# An antibody Fv against a histidine kinase, mutation by mutation

A single glutamine stood out at this site on the target, a histidine kinase. It sat on a helix, where the starting antibody Fv made hydrogen bonds to it from the light chain and rested a heavy-chain tyrosine against it.

Target sequence: MPQHDATMAFSRPGGEASGRSRSRSRLLDLEHLSRQTMGDRALEQEVLAMFSHHIGAIRDGIAGADEAERRRLAHTLKGSARSVGAFALADCAQRIEVDPFDRASLSRLAALIGEVRDFIAAISR

Starting Fv: VH: QITLKESGPTLVKPTQTLTLTCTFSGFPLSEFLLRISWIRQPPGKALEWLASIWITGLKLYNPSLKSRLTVTKDTSKNQVVLTMTNMDPVDTATYYCARLLWYTFDYWGQGTLVTVSS VL: DIQMTQSPSSLSTSVGDRVTITCRASQDIDIDLAWYQQKPGKAPKLLIYDASNLASGVASRFSGSGSGTDFTFTISSLQPEDVATYFCQQYYSPPWTFGQGTKLEIK

Backbone model:
Amino acid sequence: MPQHDATMAFSRPGGEASGRSRSRSRLLDLEHLSRQTMGDRALEQEVLAMFSHHIGAIRDGIAGADEAERRRLAHTLKGSARSVGAFALADCAQRIEVDPFDRASLSRLAALIGEVRDFIAAISR
Amino acid sequence: QITLKESGPTLVKPTQTLTLTCTFSGFPLSEFLLRISWIRQPPGKALEWLASIWITGLKLYNPSLKSRLTVTKDTSKNQVVLTMTNMDPVDTATYYCARLLWYTFDYWGQGTLVTVSS
Amino acid sequence: DIQMTQSPSSLSTSVGDRVTITCRASQDIDIDLAWYQQKPGKAPKLLIYDASNLASGVASRFSGSGSGTDFTFTISSLQPEDVATYFCQQYYSPPWTFGQGTKLEIK
């Protein structure tokens, strides 16, 4: 199973603001999700399904959005990604919230969303 | 402007069921993973999280109180309702509703004091 | 459940003083800790999240530090408007739990 370093970024720009442990290397931190749902597998599955749909919609809409809408979508994505343990995706969303026209971050966001959705599909069989 | 306001009885008798309503405005319930939560604070004691509810109707309860709690929503009225059965004087507390975004409670109602006594 | 032990329970000090409040978790919670301010008669307000990050619009005299089990909240120079109760909250694992608060007063 592919693993991806994740750094949590419920933070303003700056190194100290992303102080979550570097030991969070997964694309989606399932231990985090399990803790937050108290081990309820049905709830976990519903949350992940809602999340997969949600991030797909953001991927489809963000590139064509104006600056204000990009900031709003990035802000929303950051919060929702943190809540389910998709910390690398949250970090990327933070960079776009700060600089909505950074083409590298937008390209990386699309790639991360695809990877997260594929991972969710693989574990939801 | 984001607001939340608790309403319901301020006095209930032991064994009765408490029903509290949280009315909120200023944010869309279409926000994925946004939760409305109930928290209480007995006089002189720490805040205690009771329950949270998603826009989809999914719920999470504090396990110590789960058998006594029900949380429901009415999105057409922008309301979330908490029901707590078999009230006891130890349940005397200020009850808050709050918005849970990510892991923290970023907006709170002003709270309502509920006294449980005969 | 993760217990949050906060100290002191009350504090009386002077305008301009440095204020320090501590919060201890009964187990390692990484940096999943927030600090709140509740002024008398008002709703709580989020000040600090992830142990050290200021929430939007919060004055820079407020700060937080720590990880694991020991956390500190600091007001660098107390102002009259800072009279309030301050409490911590862990969100590492539900049930999410709170410290019992520190009531801060001006001498």

Residues are numbered sequentially along each chain, not by an antibody scheme. Nothing was measured: both the structures and the changes in binding are computed predictions.

The glutamine was target Gln36, which light-chain CDR-L3 held together with its neighbor Arg35. The heavy chain covered a mostly hydrophobic surface that included target Met38, Leu43, Met50 and Phe51, while light-chain aspartates paired with target Arg20, Arg24 and Arg82. Each variant was made from, and compared with, the best design so far, called the working design.

## 1. Light-chain Ser52Asn

Light-chain Ser52Asn, in CDR-L2, left computed binding about the same and was not kept. Neither small polar side chain made steady contact with the target. The pose shifted and some contacts changed elsewhere, with no clear net effect.

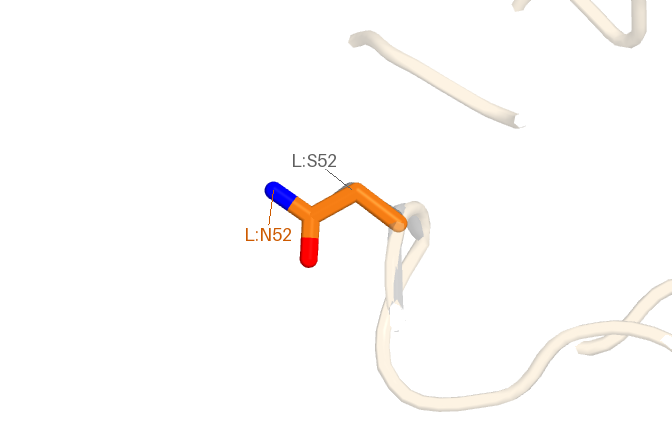
Light-chain Ser52Asn is shown with the old binder laid onto the new pose, the old side chain gray and the new one orange; target residues, otherwise blue, are too distant to appear. The close-ups each come from a single predicted structure, whose polar contacts are dashed; the description keeps to bonds found in a majority of the models.

## 2. Light-chain Pro94Leu

Computed binding went down with light-chain Pro94Leu, in CDR-L3, so the mutation was dropped. Proline had rested against target Arg35, Gln36 and Met38. Leucine still touched the last two, but traded the packing on Arg35 for a hydrogen bond between backbones. That bond may not have repaid the loss of proline's fit or rigidity.

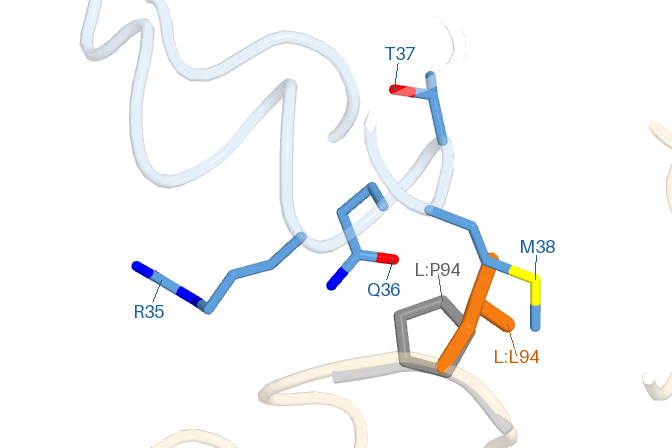
Light-chain Pro94Leu is shown with target Arg35, Gln36, Thr37 and Met38.

## 3. Heavy-chain Ile36Leu and light-chain Tyr92Arg

Heavy-chain Ile36Leu and light-chain Tyr92Arg together lowered computed binding, and neither was kept. The heavy-chain position, in CDR-H1, had no steady target contact in either form. In CDR-L3, the tyrosine had packed against target Arg35 and hydrogen-bonded through its backbone to Arg35 and Gln36.

Arginine lost the bond to Gln36 and brought a positive charge close to Arg35. Repulsion is a plausible cause of the decline, although the two mutations were not tested separately.

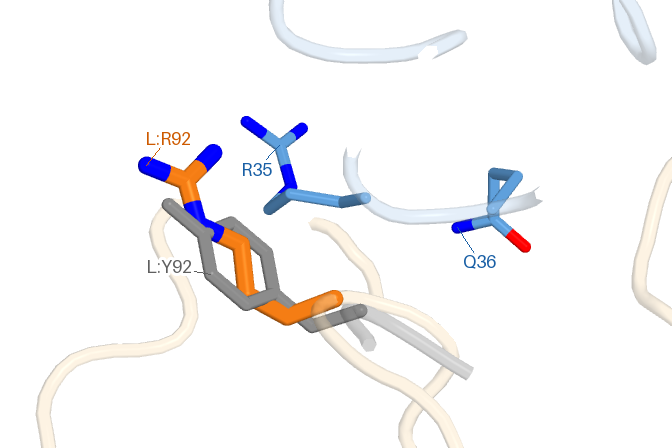
Light-chain Tyr92Arg appears beside target Arg35 and Gln36.

## 4. Light-chain Trp96Tyr

With light-chain Trp96Tyr, computed binding went up, and this variant became the working design. Both CDR-L3 side chains hydrogen-bonded to target Gln36. Tyrosine's smaller ring and terminal hydroxyl may offer the glutamine's amide better geometry than an indole does. The contacts alone did not explain the gain, since the only other change was that heavy-chain Trp102 left target Arg82.

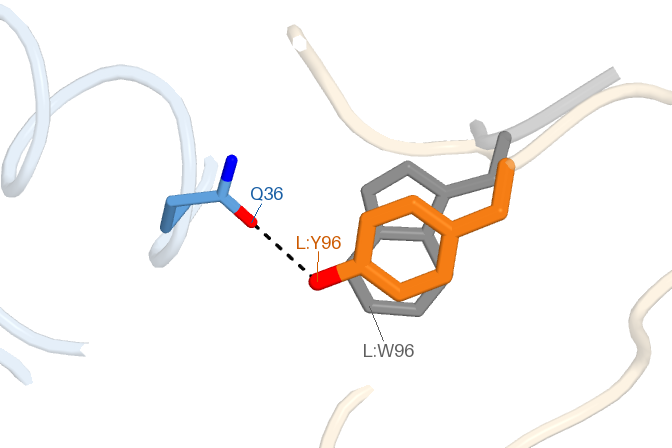
Light-chain Trp96Tyr is shown with target Gln36.

## 5. Light-chain Asp28Asn

Light-chain Asp28Asn made little difference to computed binding and was set aside. The mutation removed a negative charge from CDR-L1, and the pose shifted. Neither residue held a steady target contact, so the charge probably had little to interact with.

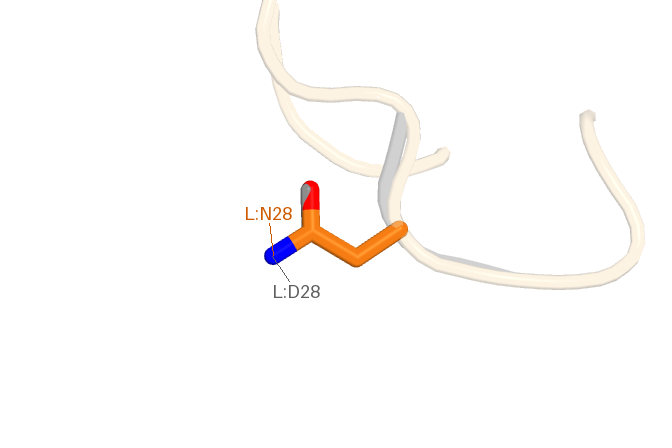
Light-chain Asp28Asn is shown with the old binder laid onto the new pose and no target residue near enough to draw.

## 6. Light-chain Ser93Trp

The next variant, light-chain Ser93Trp, sent computed binding down and was discarded. Serine already touched target Arg35 in the working design, and the much larger tryptophan found no additional partner. Elsewhere, heavy-chain Glu31 gained a salt bridge to target Arg72. These contacts did not account for the decline, though an indole may be hard to accommodate in this closely engaged stretch of CDR-L3.

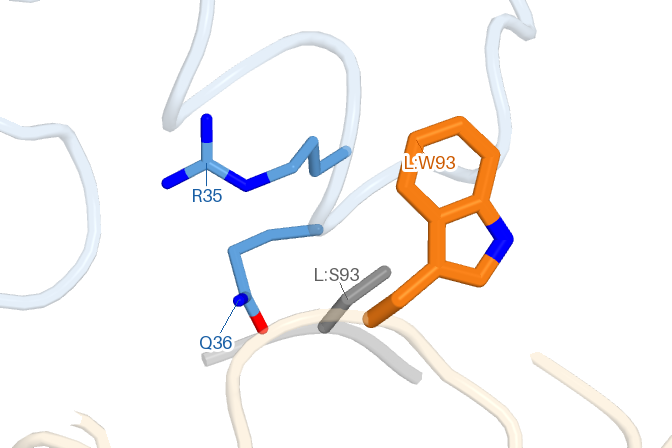
Light-chain Ser93Trp appears with target Arg35 and Gln36.

## 7. Heavy-chain Trp102Pro and Tyr103Glu

Heavy-chain Trp102Pro and Tyr103Glu, both in CDR-H3, left computed binding roughly level and were not carried forward. Tryptophan had lain against target His75, Lys78 and Gly79, whereas proline met Gly79 and Arg82. Glutamate kept the tyrosine's packing against target Gln36 and Ser83 but lost its hydrogen bond to the Ser83 backbone.

As the pose shifted, heavy-chain Leu33 took over target Met50 and Phe51 from heavy-chain Phe32. Such repacking may have offset the removal of two aromatic side chains.

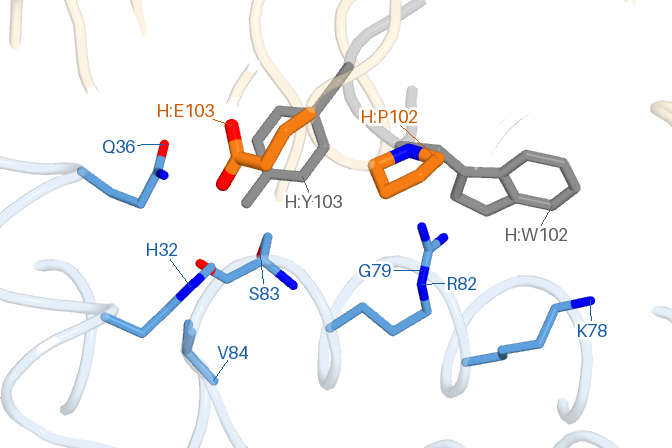
Heavy-chain Trp102Pro and Tyr103Glu are shown among target residues including Gln36, Lys78, Gly79, Arg82 and Ser83.

## 8. Heavy-chain Leu33Asp and Tyr103Gln

Heavy-chain Leu33Asp and Tyr103Gln raised computed binding, and both entered the working design. In CDR-H1, the leucine had lacked a steady contact in the previous working design, while aspartate hydrogen-bonded to target Ser83. In CDR-H3, glutamine gave up the tyrosine's bond to the Ser83 backbone, still touched that serine, and formed a hydrogen bond to target Gln36.

The pose also moved, bringing heavy-chain Trp54 onto target Met50 and light-chain Ile31 onto target Pro13. Giving polar partners to a hydroxyl and an amide plausibly helped, but neither mutation can be credited alone.

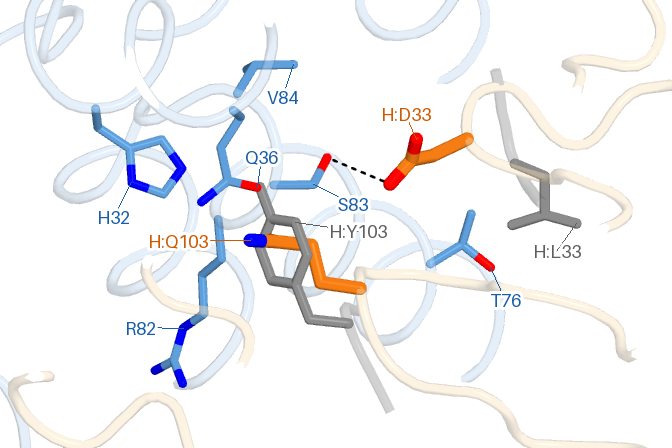
Heavy-chain Leu33Asp and Tyr103Gln appear with target His32, Gln36, Thr76, Arg82, Ser83 and Val84.

## 9. Light-chain Pro94Asn

After light-chain Pro94Asn, computed binding went up, and the mutation was kept. Proline had been resting against target Gln36 and Met38. Asparagine retained Met38, made a backbone-to-backbone hydrogen bond with target Arg35, and also bonded to the Gln36 backbone. Leucine had made the same Arg35 bond in an earlier background and fared worse, which suggests that the additional polar contact mattered.

A shift in pose may have contributed too. Heavy-chain Trp102 and Asp106 reached target Arg12 and Ser11, respectively, while light-chain Ile31 left target Pro13.

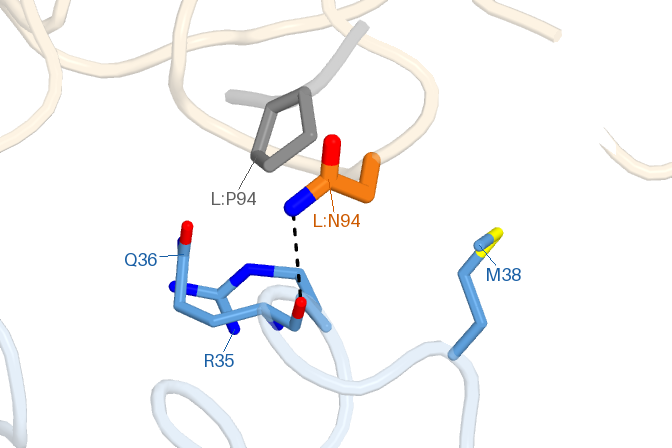
Light-chain Pro94Asn is shown with target Arg35, Gln36 and Met38.

## 10. Light-chain Asp30Asn

Light-chain Asp30Asn brought no clear change in computed binding, so the working design stood. By this stage the CDR-L1 aspartate only grazed target Arg20 and Ser21, and asparagine had no steady partner. The pose shifted and the recently gained heavy-chain contacts with target Arg12 and Ser11 disappeared, suggesting that they were not essential.

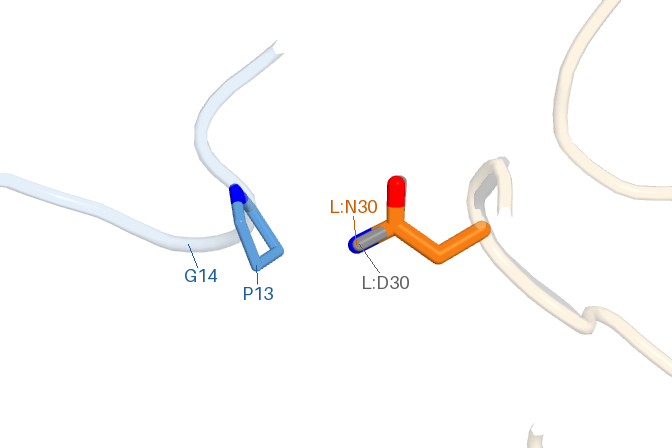
Light-chain Asp30Asn is shown near target Pro13 and Gly14, with the old binder laid onto the new pose.

## 11. Heavy-chain Leu101Asp

Heavy-chain Leu101Asp, in CDR-H3, took computed binding down and was rejected. Leucine had only brushed target Arg12, and aspartate formed no salt bridge or other steady target contact. In the shifted pose, heavy-chain Asp33 gained target Ser80, but heavy-chain Trp54 lost target Leu43 and heavy-chain Trp102 lost Arg12. The leucine may have supported the loop's shape in a way that a charged residue could not.

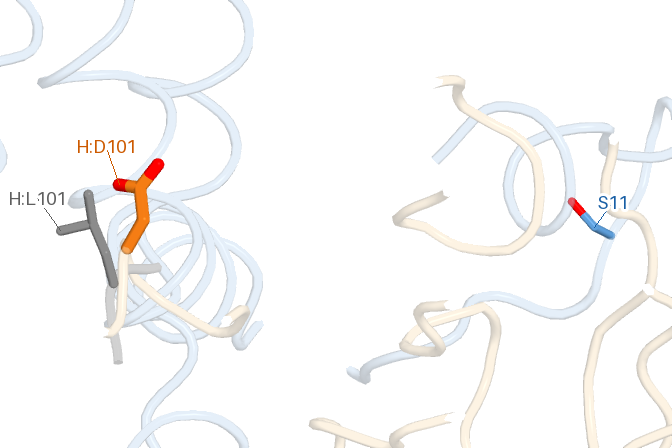
Heavy-chain Leu101Asp appears with target Ser11.

## 12. Light-chain Asp30Leu

With light-chain Asp30Leu, computed binding stayed about level, and the aspartate was retained. Its faint contacts with target Arg20 and Ser21 gave way to no steady contact. The pose moved and shed some packing, including that of light-chain Ile31 on Arg20. Since both an amide and a hydrocarbon were tolerated, charge here appeared dispensable in this working design.

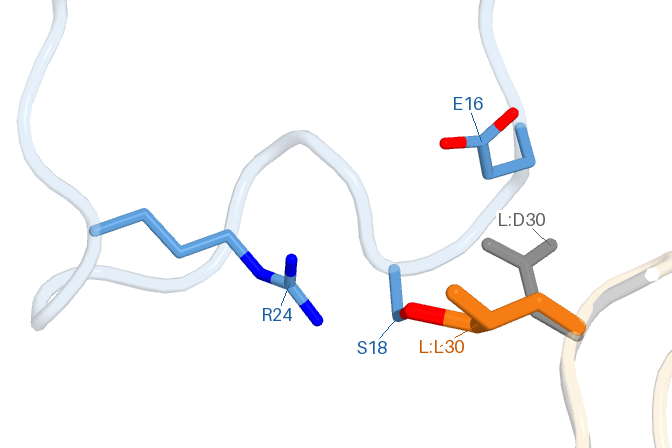
Light-chain Asp30Leu is shown near target Glu16, Ser18 and Arg24, with the old binder laid onto the new pose.

## 13. Light-chain Tyr91Trp

Light-chain Tyr91Trp lowered computed binding and was not adopted. The backbone hydrogen bond to target Gln36 survived, and the larger ring reached target Arg20. The pose shifted, adding heavy-chain contacts with target Thr37 and Ser83 but removing packing against target Ser11 and Arg12. Extra bulk in CDR-L3 may have disturbed the overall fit.

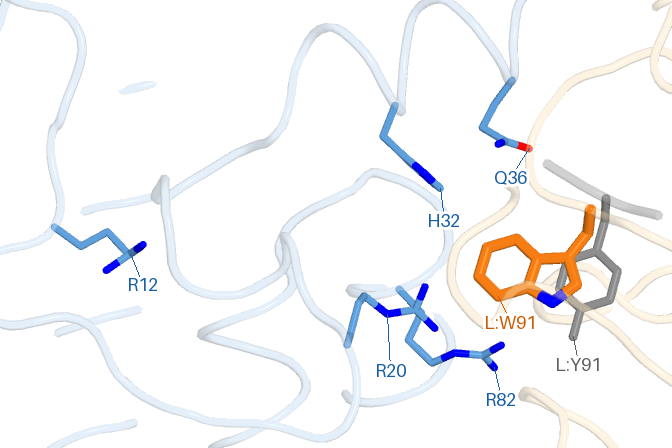
Light-chain Tyr91Trp appears with target Arg12, Arg20, His32, Gln36 and Arg82.

## 14. Heavy-chain Leu60Ile

Heavy-chain Leu60Ile, in CDR-H2, left computed binding essentially unchanged and was not kept. Isoleucine preserved the leucine's contact with target Met38 and added target Leu43, while heavy-chain Trp49 lost Met38. One hydrophobic contact seems to have balanced another.

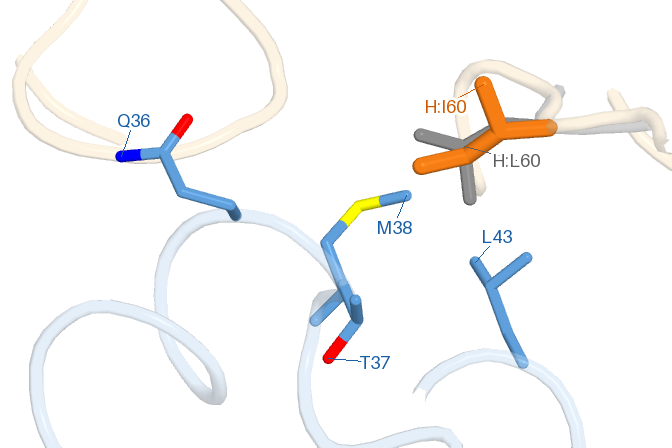
Heavy-chain Leu60Ile is shown with target Gln36, Thr37, Met38 and Leu43.

## The final design and what the target favors

Variant 9 ranked highest, with computed binding far above that of the start and a confidently predicted interface. It carried heavy-chain Leu33Asp and Tyr103Gln, and light-chain Pro94Asn and Trp96Tyr.

Final Fv: VH: QITLKESGPTLVKPTQTLTLTCTFSGFPLSEFDLRISWIRQPPGKALEWLASIWITGLKLYNPSLKSRLTVTKDTSKNQVVLTMTNMDPVDTATYYCARLLWQTFDYWGQGTLVTVSS VL: DIQMTQSPSSLSTSVGDRVTITCRASQDIDIDLAWYQQKPGKAPKLLIYDASNLASGVASRFSGSGSGTDFTFTISSLQPEDVATYFCQQYYSNPYTFGQGTKLEIK

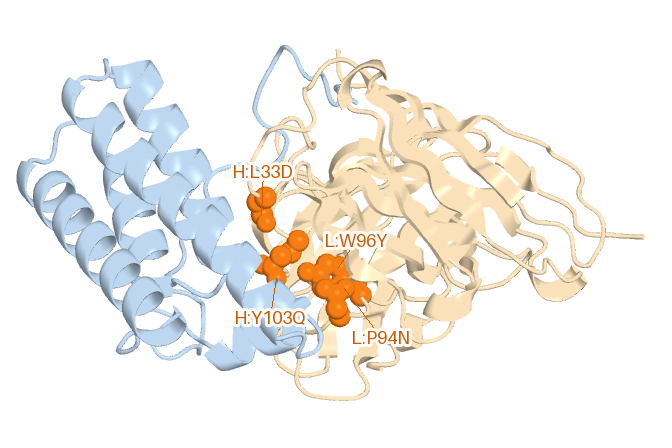
The final complex is shown with the target pale blue, the binder pale orange and the side chains that differ from the start as orange spheres.

The predictions favor surrounding target Gln36 with hydrogen-bond partners: light-chain Asn94 and Tyr96, heavy-chain Gln103, and the backbones of light-chain Tyr91 and Tyr92. They also favor heavy-chain Asp33 beside target Ser83, though it was only tested together with Gln103.

Beside this polar center, the modelled interface relies on aromatic and aliphatic side chains. Heavy-chain Phe32 covers target Val47, Met50 and Phe51, heavy-chain Trp54 and Leu58 meet target Leu43, and either leucine or isoleucine at heavy-chain position 60 suits target Met38. Light-chain Asp32 and Asp50 supply negative charge for target Arg20. Apart from position 60, these roles rest on contacts alone, as the residues were never mutated.

The predictions argue against tryptophan at light-chain positions 91 and 93, leucine at light-chain 94, aspartate at heavy-chain 101 and, more tentatively, positive charge next to target Arg35.